Mutating a nanobody against a Caldilinea carrier domain-containing protein

Target, a carrier domain-containing protein from Caldilinea: MQTTTVKLDRDTVVQVILAALRDVLESQGVEELPALDETTRLIGRSAVLDSMGLVTLIVEVEQRLEADYDLVVVLADDRAMSQTRSPFLSVATLADYVMQLAAEQV

Starting nanobody, numbered sequentially along the chain: QVQLQESGGGLVQPGGSLRLSCAASGSGVSDAFMGWYRQAPGKQREPVAISDDDGILNYAEPVKGRFTISRDNAQNKVYLQMNSLKPEDTAVYYCWLFNLRRGFRSWGQGTQVTVSS

Predicted complex (target, then binder):
Amino acid sequence: MQTTTVKLDRDTVVQVILAALRDVLESQGVEELPALDETTRLIGRSAVLDSMGLVTLIVEVEQRLEADYDLVVVLADDRAMSQTRSPFLSVATLADYVMQLAAEQV
Amino acid sequence: QVQLQESGGGLVQPGGSLRLSCAASGSGVSDAFMGWYRQAPGKQREPVAISDDDGILNYAEPVKGRFTISRDNAQNKVYLQMNSLKPEDTAVYYCWLFNLRRGFRSWGQGTQVTVSS
Repeated sequence: MQTTTVKLDRDTVVQVILAALRDVLESQGVEELPALDETTRLIGRSAVLDSMGLVTLIVEVEQRLEADYDLVVVLADDRAMSQTRSPFLSVATLADYVMQLAAEQV
Repeated sequence: QVQLQESGGGLVQPGGSLRLSCAASGSGVSDAFMGWYRQAPGKQREPVAISDDDGILNYAEPVKGRFTISRDNAQNKVYLQMNSLKPEDTAVYYCWLFNLRRGFRSWGQGTQVTVSS
């Protein structure tokens, strides 16, 4: 009976990012995950990921958004670099950027 | 922007070795993340090895100790030396590049590696 498409809202995007983040950290052998929420940092010295983890997260989020919500976005592109604030700073800023890209599509 | 071309794939017996090459052309290569992903039939692409923009090397757990990534910035090439190959390593291997500071990414077309007796 669930014939309607799942609507994508910001809370859902945050949960997609957090699930992907958890999976990346577990695959890297992190034994005790820190508390993860939308304030979690993705870049810089306080980031929870190394460089391989960051790029893996970006690819994984893109794949899940397309697979589960039919949303095709490219998170690492020229628009990401022209932002006054990096979209990769935290889970929250990445979620906001996903919402921005989704709103720009018809 | 950046074009990537892989080479060096093929058929090899278990325990054998292969060396993959990736030639990058275009601007923004020298300050990019570069590396290798692979995709086995019916699976999602998974990371194998990465050289970050500071030259730090990282490996996925299944390949640590067997695979070595290296980078030649003068020639804009990245290599993957694969030793002690196992049937589980059978996949299409993709060169990739992410330049987060300049805002672009690129994938190669892939090269098949088959490990079979």

All structures and binding effects described here were computed, and none was measured.

1. I50P changed an isoleucine in CDR2 of the starting nanobody, the first template. That design could not be placed reliably on the target, so I50 had no assignable partners. The predicted interface for I50P was worse than the template's. The mutant had no dependable binding mode either, so contacts could not explain the drop.

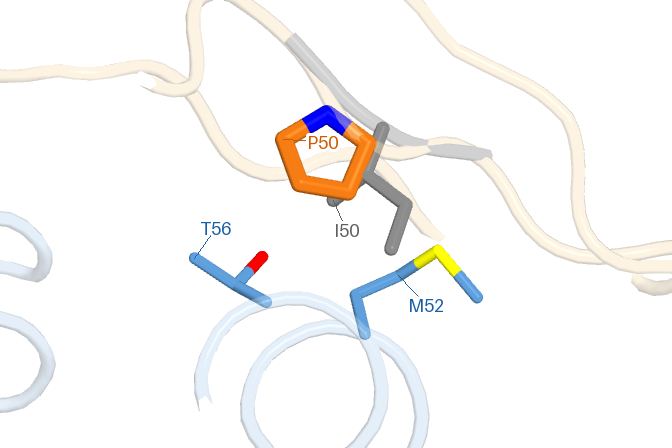
I50P with the old binder laid onto the new pose, showing the old side chain in gray, the new one in orange and target residues M52 and T56 in blue. Here and below, any dashes link polar atoms that lie close in one sampled model; the text goes by what most predictions agree on, which may be fewer bonds.

2. R101S swapped a CDR3 arginine, whose partners were also unknown, for a small, neutral serine. With it installed, the nanobody was expected to be a roughly equivalent binder. Its placement remained uncertain, which left little to infer about this position, and the template kept R101.

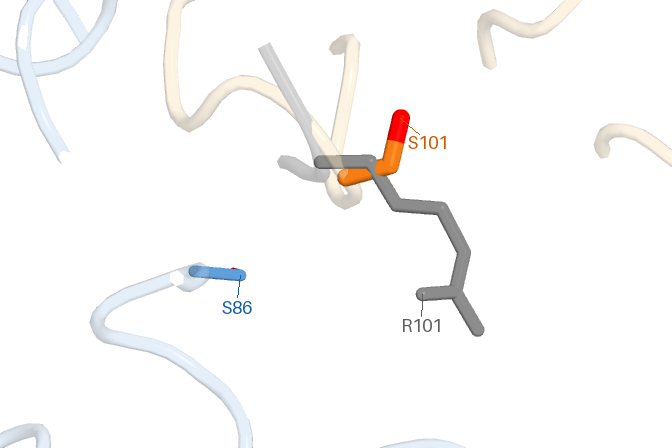
R101S near target S86, with the old binder laid onto the new pose.

3. G103L added a side chain at a CDR3 glycine with no established contacts. The mutant was a far stronger predicted hit and became the template. It adopted a well-defined pose, with L103 against target A76, D77, M81 and F88 and its backbone hydrogen-bonded to the backbones of target D77 and D78. Leucine probably supplied a hydrophobic anchor beside the methionine and phenylalanine, and replacing a flexible glycine may have steadied the loop for backbone pairing.

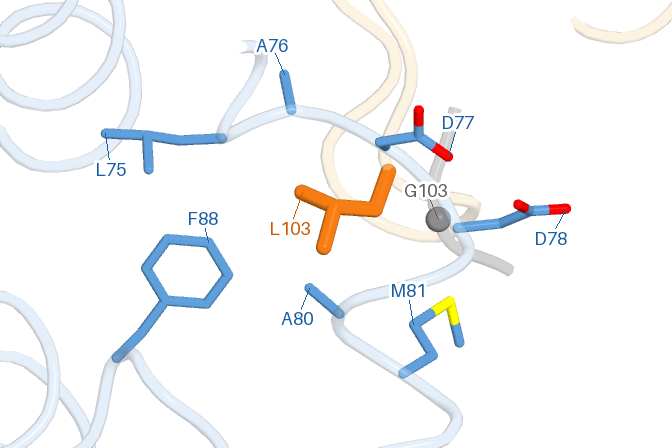
G103L among target residues A76, D77, D78, M81 and F88.

4. F98W enlarged a CDR3 phenylalanine that rested on target V55, I58, V59 and A76. Placed in the template, it shifted modelled binding sharply for the worse. No reliable pose remained. The phenyl ring had occupied a nonpolar, mostly helical patch, and the bulkier indole was probably the wrong shape for that space.

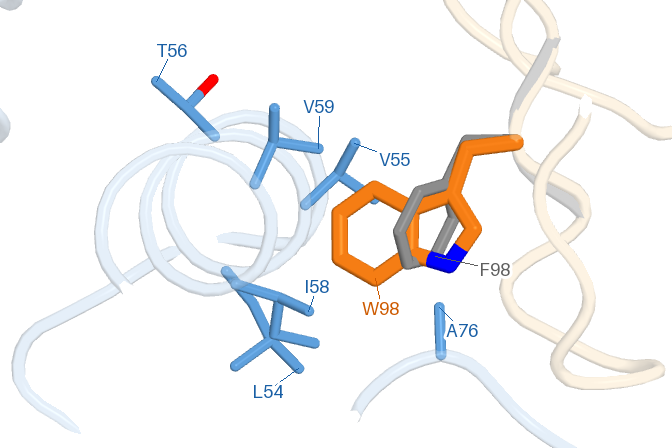
F98W laid onto the earlier design's pose, beside target V55, I58, V59 and A76.

5. F98L put a smaller, aliphatic side chain in place of the same ring over target V55, I58, V59 and A76. The computed interface was far poorer than the template's, and this mutant could not be positioned with confidence. Hydrophobicity alone was apparently insufficient, perhaps because leucine lacked the reach and flat face needed to cover the patch.

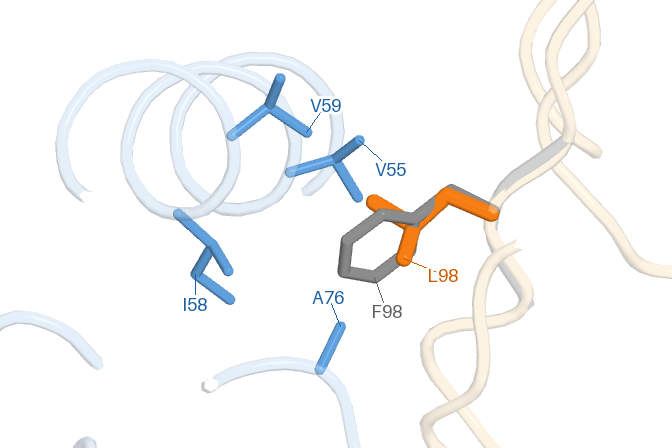
F98L superimposed on the earlier design's pose, with target V55, I58, V59 and A76.

6. F33I replaced the CDR1 phenylalanine that lay against target S51, M52 and V55. With isoleucine there, the nanobody was predicted to be a greatly inferior binder. It no longer had a clear binding mode. A shorter, beta-branched side chain probably could not reproduce the broad contact between the ring and this stretch of target helix.

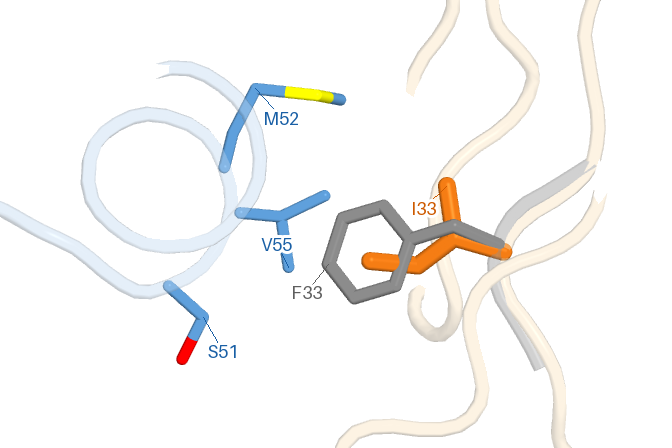
F33I laid onto the earlier design's pose, next to target S51, M52 and V55.

7. F33Y added a hydroxyl to that CDR1 ring, which touched target S51, M52 and V55. The mutant was a weaker predicted hit than the template. Y33 kept those neighbours and even formed a hydrogen bond to the backbone of target M52, so the contacts did not account for the loss. Taking the hydroxyl out of water may have cost more than the bond returned.

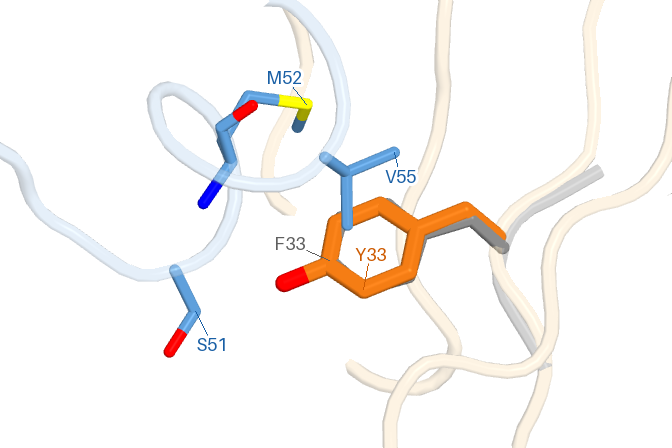
F33Y beside target residues S51, M52 and V55.

8. L100Y exchanged a CDR3 leucine that nestled against target S51, L54 and V55. In the template, it moved predicted binding strongly in the unfavorable direction. The pose became uncertain, so no new contacts could be assigned. Leucine seemed well matched to this largely aliphatic surface, where a long, rigid ring with a polar tip may not have fitted.

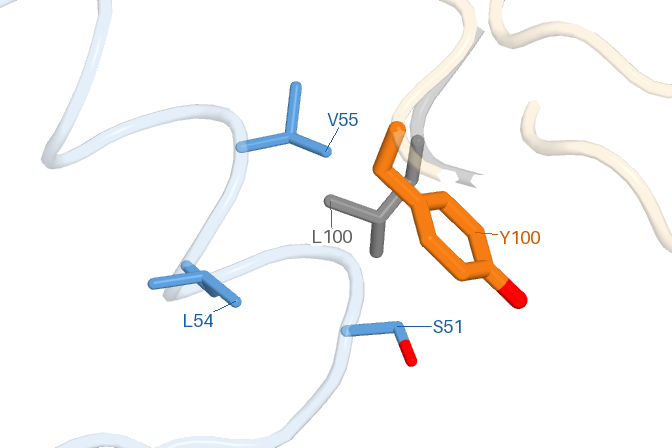
L100Y overlaid on the earlier design's pose, with target S51, L54 and V55.

9. N58W put a tryptophan at a CDR2 asparagine that touched target M52. The modelled interface was better than the template's, and the mutation was carried forward with G103L. W58 kept the M52 contact and hydrogen-bonded to the backbone of target S27, while the binder's framework Q44 gained a hydrogen bond to the backbone of target Q63. The indole probably offered the methionine more nonpolar surface while reaching a new polar partner, though the Q44 bond may also have contributed.

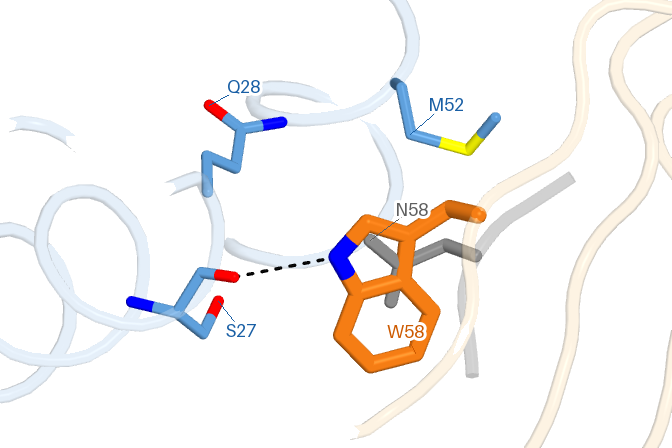
N58W with target residues S27, Q28 and M52.

10. F33S substituted a small polar residue for the CDR1 ring covering target S51, M52 and V55. With it installed, the nanobody was expected to bind far less well than the N58W/G103L template. No trustworthy pose emerged. Serine presumably gave up most of the nonpolar packing, and having W58 on the same target methionine did not appear to compensate.

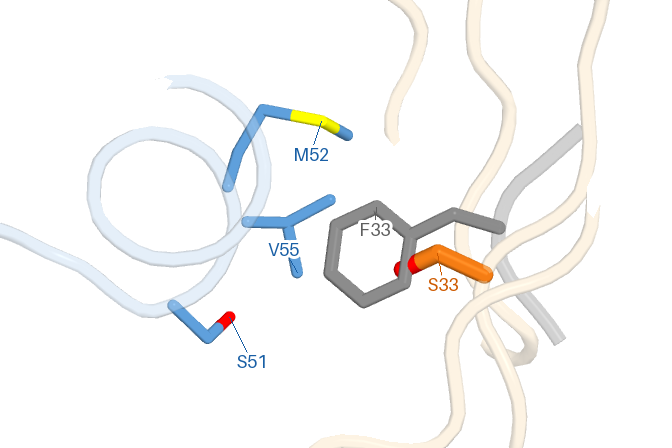
F33S near target residues S51, M52 and V55.

11. I50R introduced a positive charge at the CDR2 isoleucine, which in this template leaned on target M52. The mutant was a much weaker hit in the predictions. R50 still touched M52 and added packing and a hydrogen bond with target T56, but the bond from binder Q44 to target Q63 disappeared. Partly burying a charge without an acidic partner was probably costly, and the longer side chain may have nudged the whole nanobody.

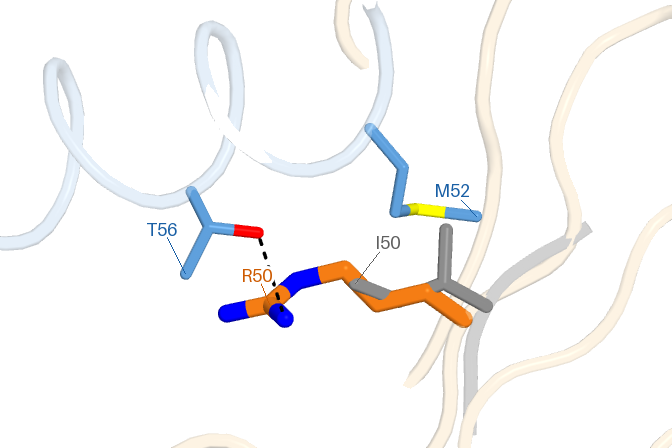
I50R alongside target residues M52 and T56.

12. R105Q neutralized a CDR3 arginine that formed a salt bridge with target E62 and touched target A76. Placed in the template, it shifted computed binding favorably, making N58W/G103L/R105Q the new template. Q105 hydrogen-bonded to E62 and stayed against A76. The contacts alone did not explain why giving up a salt bridge helped, but the shorter glutamine may have satisfied the same partner with a smaller cost in desolvation and lost flexibility.

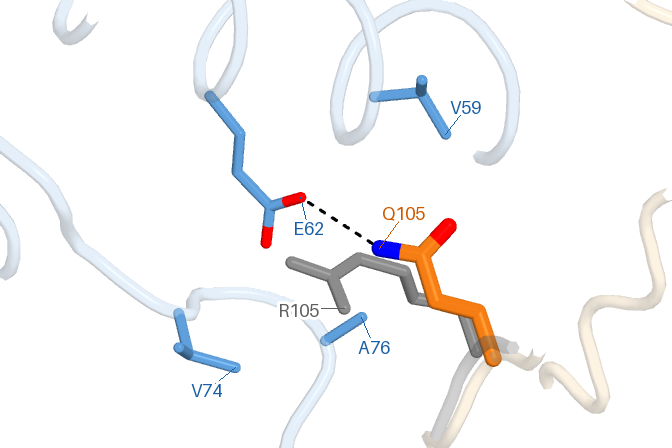
R105Q with target residues V59, E62, V74 and A76.

13. F98L was tried in this updated template, where the CDR3 ring still covered target V55, I58, V59 and A76. The predicted interface was far worse than the template's. This time the mutant had a defined pose, in which L98 reached only V55. That supported the idea that leucine was too small to span the hydrophobic patch.

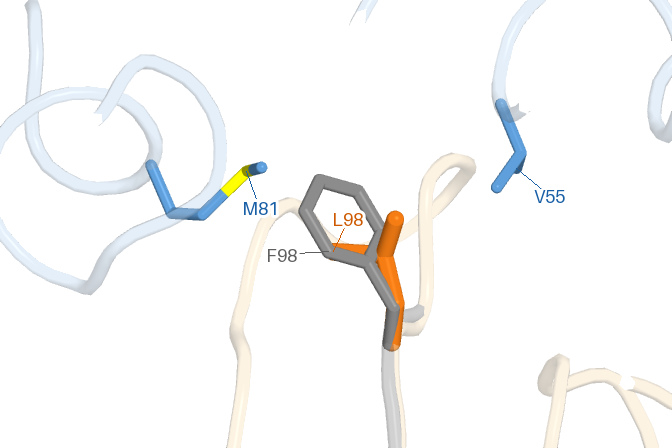
F98L near target V55 and M81, with the old binder laid onto the new pose.

14. L103F changed the CDR3 leucine that sat against target D77, M81 and F88 and paired its backbone with those of target D77 and D78. With phenylalanine installed, the nanobody was modelled as an inferior binder. F103 kept these interactions and also touched target I58, A76 and A80, but binder F98 lost contact with target V59. The larger ring may have gained its extra packing by disturbing the fit of F98.

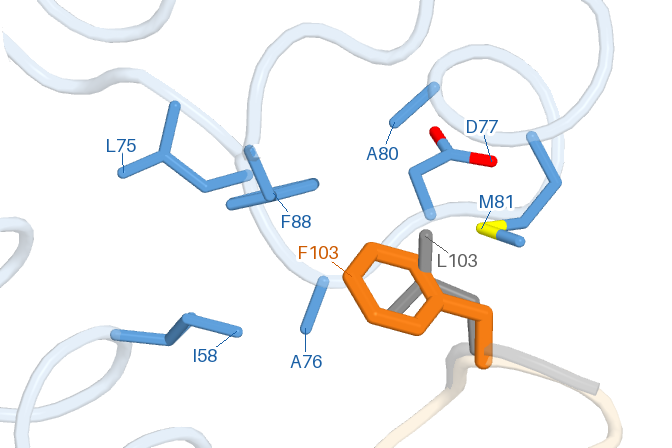
L103F among target residues I58, A76, D77, A80, M81 and F88.

15. L103Y put tyrosine in place of the same leucine, which had its side chain on target D77, M81 and F88 and its backbone bonded to target D77 and D78. The mutant was a far weaker predicted hit than the template. Y103 retained the packing and added target A80, but the backbone bond to D78 was gone, and binder Q105 came away from target A76. The ring and its hydroxyl probably pushed the loop out of its close backbone pairing.

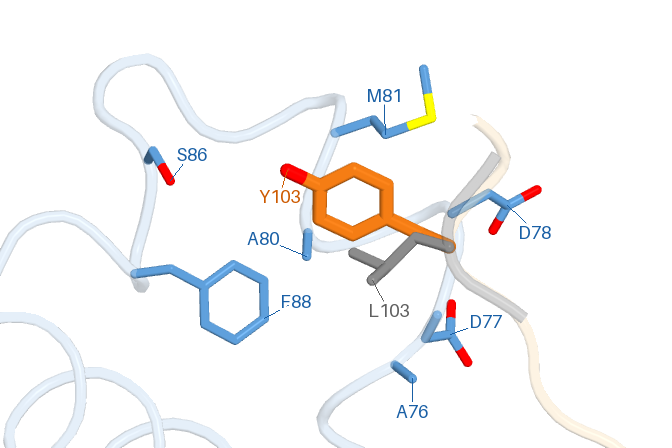
L103Y with target residues A76, D77, D78, A80, M81 and F88.

16. F33P placed a proline in CDR1, where phenylalanine met target S51, M52 and V55. In the template, it produced a large unfavorable shift in expected binding. The mutant could not be placed reliably on the target. Proline removed the aromatic surface and constrained the backbone, and either change could have been responsible.

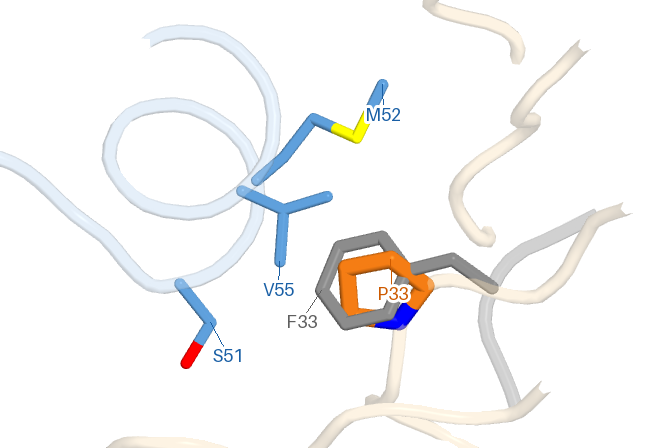
F33P beside target residues S51, M52 and V55.

The best design overall was N58W/G103L/R105Q, which had a confidently modelled interface and was predicted to bind far better than the starting nanobody.

Its sequence: QVQLQESGGGLVQPGGSLRLSCAASGSGVSDAFMGWYRQAPGKQREPVAISDDDGILWYAEPVKGRFTISRDNAQNKVYLQMNSLKPEDTAVYYCWLFNLRRLFQSWGQGTQVTVSS

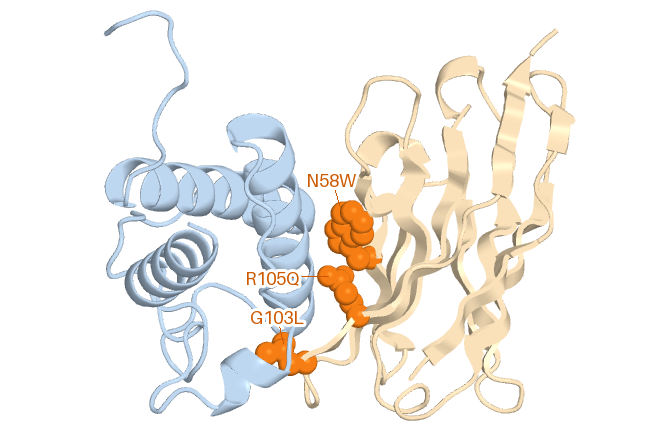
The whole final complex, with the target in pale blue, the binder in pale orange and the side chains changed by N58W/G103L/R105Q as orange spheres.

The predictions favored closely fitted hydrophobic side chains along the target helix from S51 to V59. Binder F33 covered target S51, M52 and V55, binder L100 met target S51, L54 and V55, and binder F98 spanned target V55, I58, V59 and A76. Phenylalanine beat every alternative tried at binder positions 33 and 98, and leucine was much preferred to tyrosine at 100. Binder Y37, W96 and W107 also gathered around target V59, although they were never mutated. At target M52, the favored partners were the binder's isoleucine at 50 and tryptophan at 58, the latter also bonding to the backbone of target S27.

Beside target M81 and F88, the predictions favored leucine at binder position 103, apparently large enough to anchor CDR3 yet compact enough to preserve both the surrounding packing and the backbone bonds to target D77 and D78. Opposite target E62, they preferred a neutral hydrogen-bonding glutamine to arginine at binder position 105. On the binder, they argued against resizing the rings at 33 and 98, putting aromatics at 100 or 103, and introducing proline at 33 or 50 or arginine at 50. Extra contacts were a poor guide on their own, since F33Y, I50R and L103F each added some locally and still lowered predicted binding.